# Reading a nanobody interface on a DarT domain-containing protein

A phenylalanine on one of the target's helices is the landmark of this site, with leucine, phenylalanine and valine side chains from the nanobody's CDR3 loop gathered around it. The target is a DarT domain-containing protein from Peptococcaceae, possibly a single domain of it, and the binder is a 121-residue VHH.

Target sequence: MQIMYHLSTKNLLPQILEEGIKMSEKDILPRIYLTDDRQWILKMAEFFTGLNKDIPKEELIIIELDISEISTNPDDMPVDFLPKQWDQSTKNEYPHHCFFTSEDIPISRIIKIYDLYGKHLVSPLQ

Starting nanobody: QVQLVESGGGLVQAGGSLRLSCAASGFTGPILMMAWYRQAPGKEREWVAAIPSNGSGTRYADSVKGRFTISRDNAKNTVYLQMNSLKPEDTAVYYCNVLYLSERTFVGRYWGQGTQVTVSA

All structures here are predictions, and every effect on binding is computed from them, not measured. Numbering runs sequentially along each chain and follows no antibody scheme. Substitutions are always in the nanobody, and each mutant is compared with the baseline, the best design so far.

## 1. Val107→Ile

Val107, in CDR3, rests against the target's Tyr33 and that landmark residue, Phe48. Isoleucine is expected to make little difference, and it is not kept. It touches the same rings, so the extra carbon apparently finds nothing new to hold.

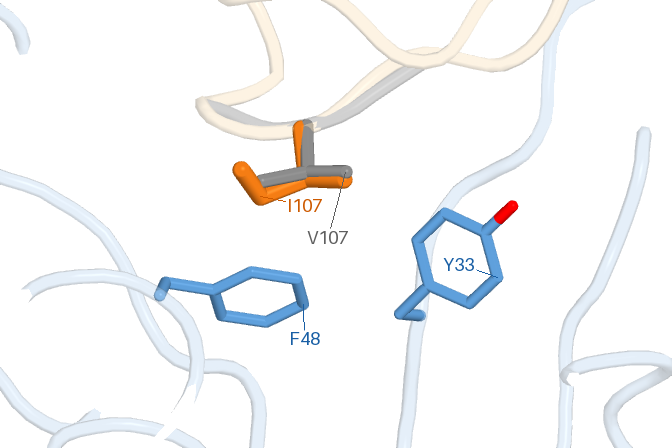
Val107→Ile beside the target's Tyr33 and Phe48, with the old side chain gray, the new one orange and target residues blue. Dashes in these pictures mark polar contacts in a single prediction; the description keeps to bonds found in a majority of the models.

## 2. Thr105→Ile

Thr105 of CDR3 lies against the target's Met23 and Ile32. The predicted effect of isoleucine is neutral, so the baseline stands. It keeps those neighbors and reaches the target's Asp27, suggesting that this position accepts a branched side chain with or without a hydroxyl.

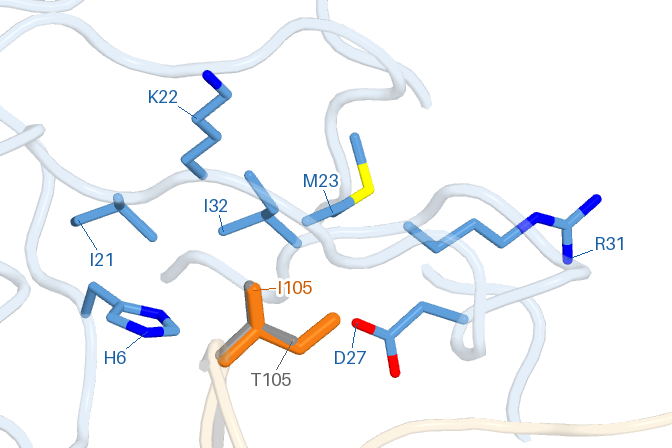
Thr105→Ile near the target's Met23, Asp27 and Ile32.

## 3. Arg109→Val

Arg109, late in CDR3, forms salt bridges with the target's Asp75 and Asp76 and leans on its Tyr33 and Met77. Valine is expected to leave binding about the same and is set aside. It only grazes the target's Leu29 and Tyr33. The lost salt bridges may be worth little, as often happens when water competes for the charges.

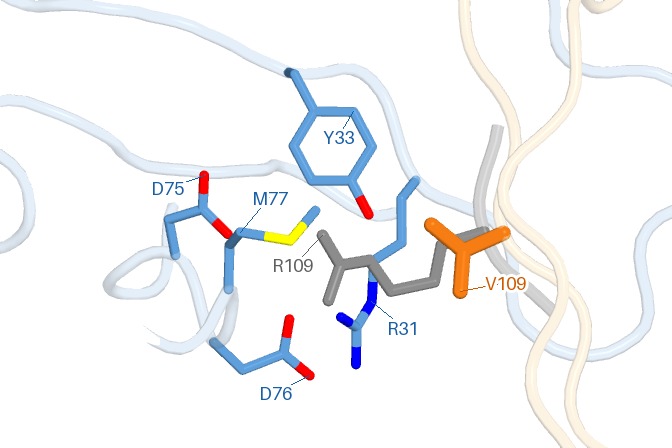
Arg109→Val with the target's Tyr33, Asp75, Asp76 and Met77.

## 4. Met33→Leu

The nanobody's Met33, in CDR1, meets the target's Phe81. No real change is expected from leucine, and the starting design remains the baseline. Leucine meets the same ring, as one might anticipate from a hydrophobic side chain of similar size.

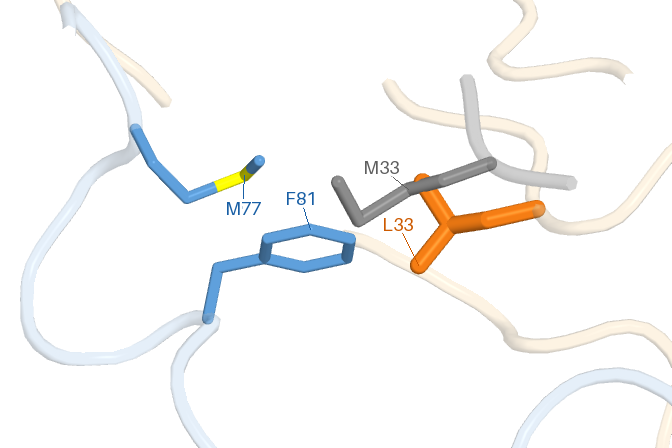
Met33→Leu next to the target's Met77 and Phe81.

## 5. Pro52→Ser and Phe106→Tyr

Pro52, in CDR2, has no steady contact with the target. Phe106, in CDR3, nestles among the target's Leu7, Ser8, Thr9, Phe48 and Leu60. The pair is expected to hurt badly and is dropped. The mutant cannot be placed reliably on the target. A hydroxyl may be hard to accommodate in that largely nonpolar recess, but losing proline could also loosen CDR2, and this mutant cannot separate the two.

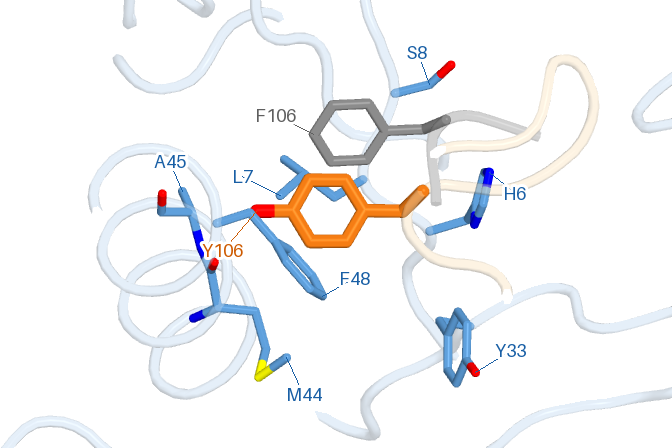
Phe106→Tyr, laid onto the earlier design's pose, near the target's Leu7, Ser8 and Phe48.

## 6. Tyr110→Val

At the end of CDR3, Tyr110 lies on the target's loop residues Ile28 and Leu29. Valine is expected to help, and this mutant becomes the baseline. It touches only Ile28, so added contact does not explain the gain. Perhaps a smaller, β-branched residue lets the base of CDR3 settle more comfortably.

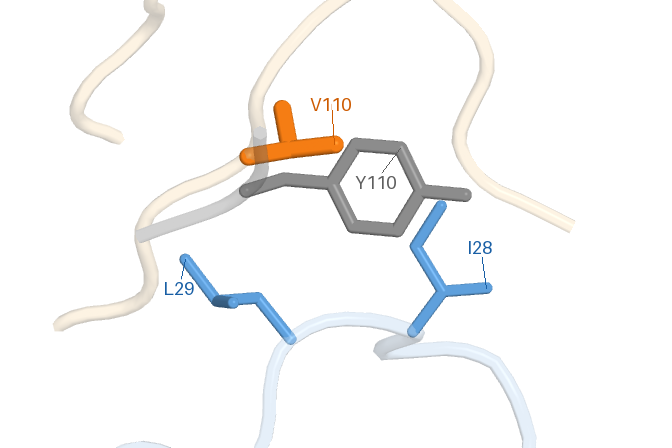
Tyr110→Val beside the target's Ile28 and Leu29.

## 7. Phe106→Arg

Here Phe106 alone changes, in its recess between the target's Leu7–Thr9 strand, Phe48 and Leu60. Arginine is expected to hurt severely and is discarded. No dependable bound arrangement emerges. The likely cause is that a flat, nonpolar ring gives way to a flexible, charged group that is costly to bury.

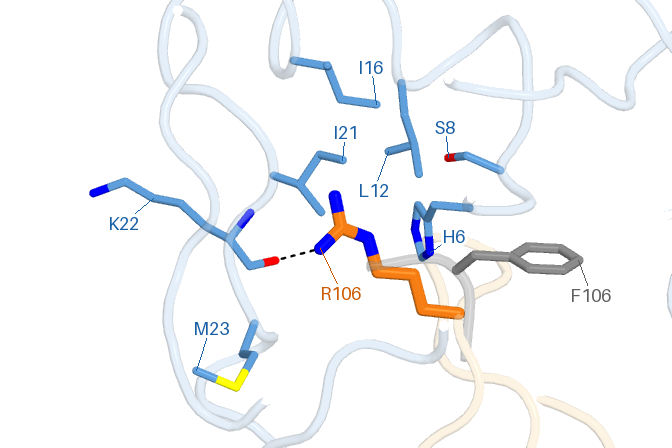
Phe106→Arg with the target's His6, Ser8, Leu12 and Met23.

## 8. Phe106→Pro

The ring that meets the target's Phe48 and Leu60 is now exchanged for proline. This is expected to hurt greatly, and phenylalanine stays. Again the prediction settles on no trustworthy pose. Proline is short and restricts the backbone, so it may both empty the recess and distort CDR3. Together, the mutants at this position suggest a close fit to phenylalanine's shape and nonpolar surface.

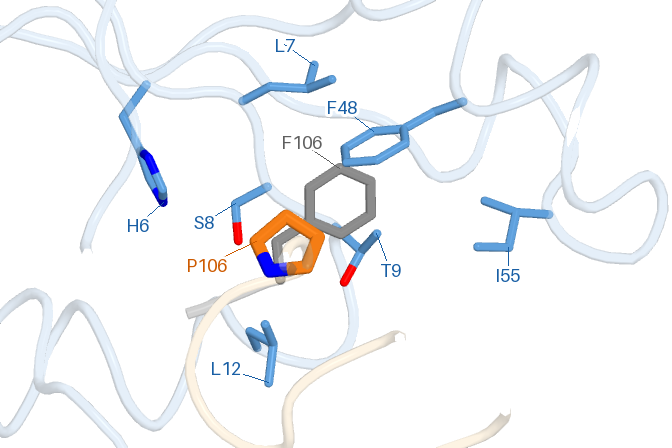
Phe106→Pro near the target's Leu7, Ser8, Thr9 and Phe48.

## 9. Thr28→Ile and Met33→Leu

Both positions are in CDR1: Thr28 touches the target's Lys26, and Met33 now touches its Leu51 and Phe81. Together the substitutions are expected to help, and both join Val110 in the baseline.

The nanobody's Ile28 makes no steady contact, while Leu33 keeps Phe81. Nearby, its Leu32 reaches the target's Phe48, hinting that CDR1 sits a little differently. Met33→Leu was neutral on the starting design, but Thr28→Ile is not tested alone, so the gain belongs to the pair.

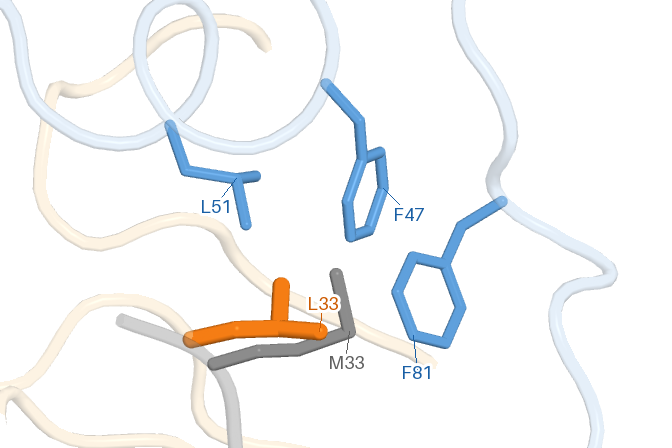
Met33→Leu with the target's Phe47, Leu51 and Phe81.

## 10. Ser102→Asn and Val110→Tyr

In CDR3, Ser102 hydrogen-bonds to the target's Asp27, and Val110 just brushes the target's Ile28. The combination is expected to hurt, so neither is kept. Asn102 preserves the hydrogen bond and Tyr110 lies against Ile28, but the nanobody's Glu103 loses its packing against the target's Ser24 and Lys26. Restoring tyrosine undoes the gain of mutant 6 and is a plausible cause, though asparagine may contribute.

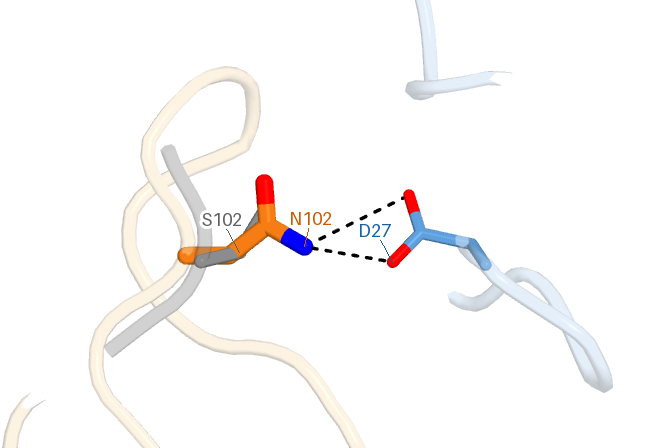
Ser102→Asn beside the target's Asp27.

## 11. Pro30→Tyr and Arg109→Leu

Pro30, in CDR1, has no lasting target contact, and Arg109 now only skims the target's Leu29, Tyr33 and Met77. This mutant is expected to hurt considerably and is left behind. Tyr30 reaches the target's Asn52 and Leu109 its Arg31, both polar partners. Meanwhile the nanobody's Leu32 and Pro52 lose the target's Phe48 and Leu51, respectively. Giving up that hydrophobic packing may be the cost, though either substitution could be responsible.

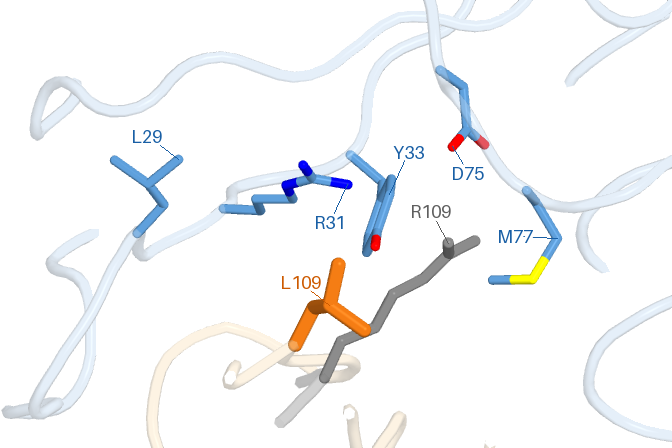
Arg109→Leu among the target's Leu29, Arg31, Tyr33 and Met77.

## 12. Arg109→Asn

Arg109, with its light touch on the target's Leu29, Tyr33 and Met77, now changes alone. Asparagine is expected to hurt, and arginine is retained. Asn109 hydrogen-bonds to Tyr33, but the nanobody's Leu32 again loses the target's Phe48. Since valine was tolerated in the starting design, lost charge is an incomplete explanation; the position may influence how this baseline sits on the target.

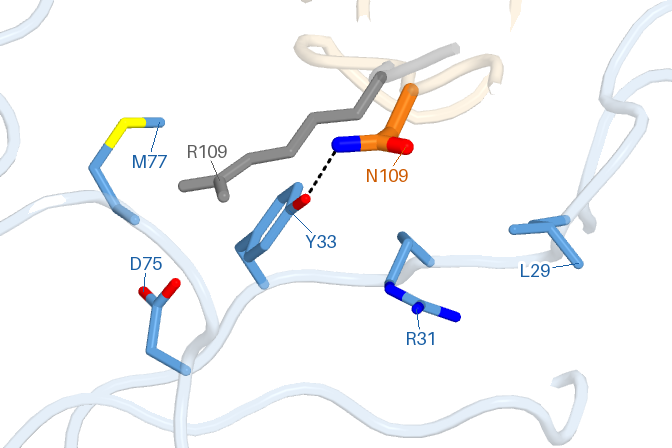
Arg109→Asn near the target's Arg31, Tyr33, Asp75 and Met77.

## 13. Pro30→Tyr

Pro30, which has no steady partner on the target, is replaced by itself this time. Tyrosine is expected to hurt and is not adopted. It gains the target's Asn52 with no loss elsewhere, so contacts do not account for the result. Proline may help hold CDR1 in shape. The penalty is smaller than in mutant 11, implying that Arg109→Leu adds to the damage there.

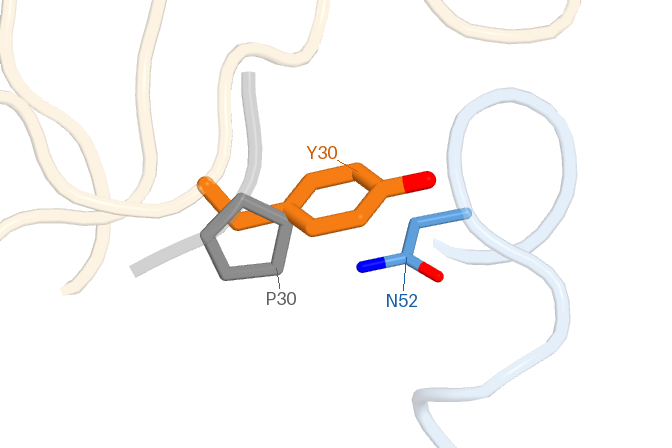
Pro30→Tyr beside the target's Asn52.

## 14. Arg59→Asn

In the current baseline, Arg59 of CDR2 hydrogen-bonds to the backbone of the target's Asp80, Phe81 and Leu82 and rests on the Phe81 ring. Asparagine is expected to help and is carried forward.

Asn59 keeps only the packing against Phe81. However, the nanobody's framework Tyr37 trades the target's Pro78 for Met77 and hydrogen-bonds to Asp80, which the nanobody's Ala50 also now touches. The shorter side chain probably lets this target loop settle against the framework.

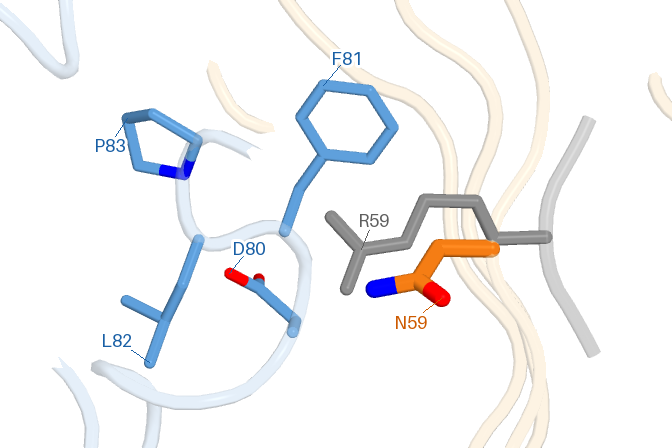
Arg59→Asn along the target's Asp80, Phe81, Leu82 and Pro83.

## 15. Tyr100→Asn

Tyr100, in CDR3, hydrogen-bonds to the target's Asp27. With asparagine, the change is expected to hurt a great deal, so tyrosine stays. Asn100 finds no steady partner, and the Tyr37 and Ala50 contacts gained in mutant 14 disappear. Asparagine can donate hydrogen bonds but is probably too short here, and the missing ring may also have supported CDR3.

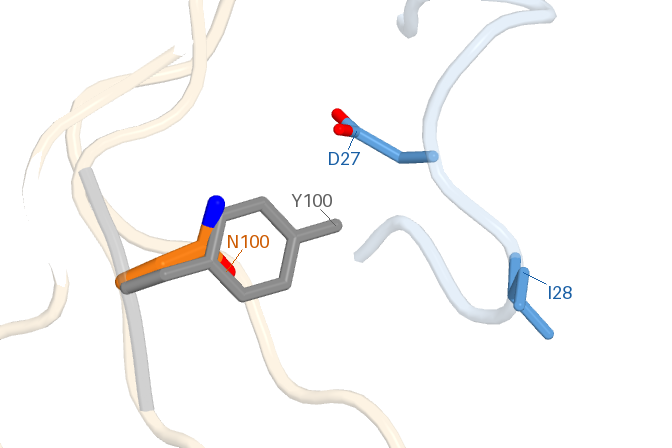
Tyr100→Asn near the target's Asp27 and Ile28.

## 16. Asn54→Asp

Asn54, in CDR2, sits against the target's Leu51 and hydrogen-bonds to its backbone. Aspartate is expected to hurt, leaving the baseline unchanged. It forms a salt bridge with the target's Lys53 but gives up Leu51. Asparagine's amide can donate to a backbone carbonyl and a carboxylate cannot, so the new charge pair is likely a poor trade.

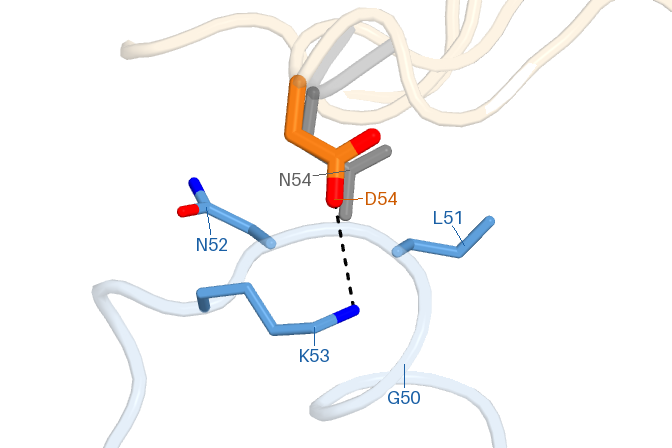
Asn54→Asp with the target's Gly50, Leu51, Asn52 and Lys53.

## The final design

The best design overall is mutant 14, carrying Thr28→Ile, Met33→Leu, Arg59→Asn and Tyr110→Val. It is predicted to bind far better than the starting nanobody, although confidence in its modelled interface is only moderate.

Final nanobody: QVQLVESGGGLVQAGGSLRLSCAASGFIGPILLMAWYRQAPGKEREWVAAIPSNGSGTNYADSVKGRFTISRDNAKNTVYLQMNSLKPEDTAVYYCNVLYLSERTFVGRVWGQGTQVTVSA

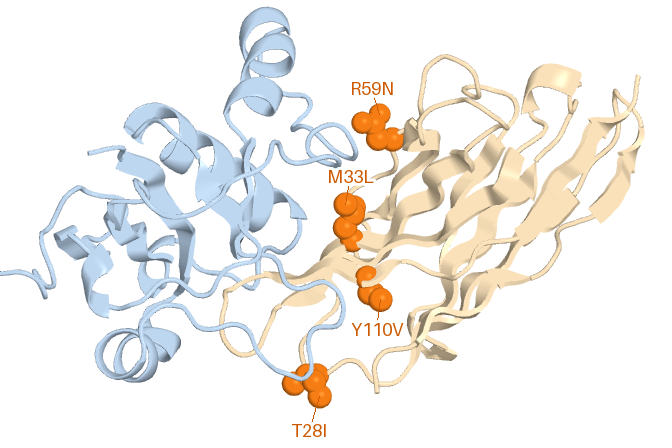
The final complex, with the target pale blue, the nanobody pale orange and side chains that differ from the start as orange spheres.

## What this target wants

The predictions favor a hydrophobic center on the target's Phe48. Nanobody Phe106 fills the recess beside it, supported by Leu99 and a branched aliphatic residue at 107. Arginine and proline at 106 are strongly disfavored, and tyrosine is suspect.

Around that center, the models favor specific polar partners: Tyr100 for the target's Asp27, and a neutral amide at 54 for the backbone of its Leu51. Nanobody Ser102, Glu103 and Arg104 also meet the target's Asp27, Lys26 and Glu19, respectively, though none is tested alone.

Along the target's Met77–Phe81 loop, the predictions favor a short Asn59, with Leu33 and framework Tyr37 and Trp47 lying against the target. They also favor valine over tyrosine at 110, Ile28 together with Leu33, and keeping Pro30 and Arg109. Avoid adding a contact for its own sake: Tyr30, Asn109 and Asp54 each make a new one, and each is expected to weaken binding.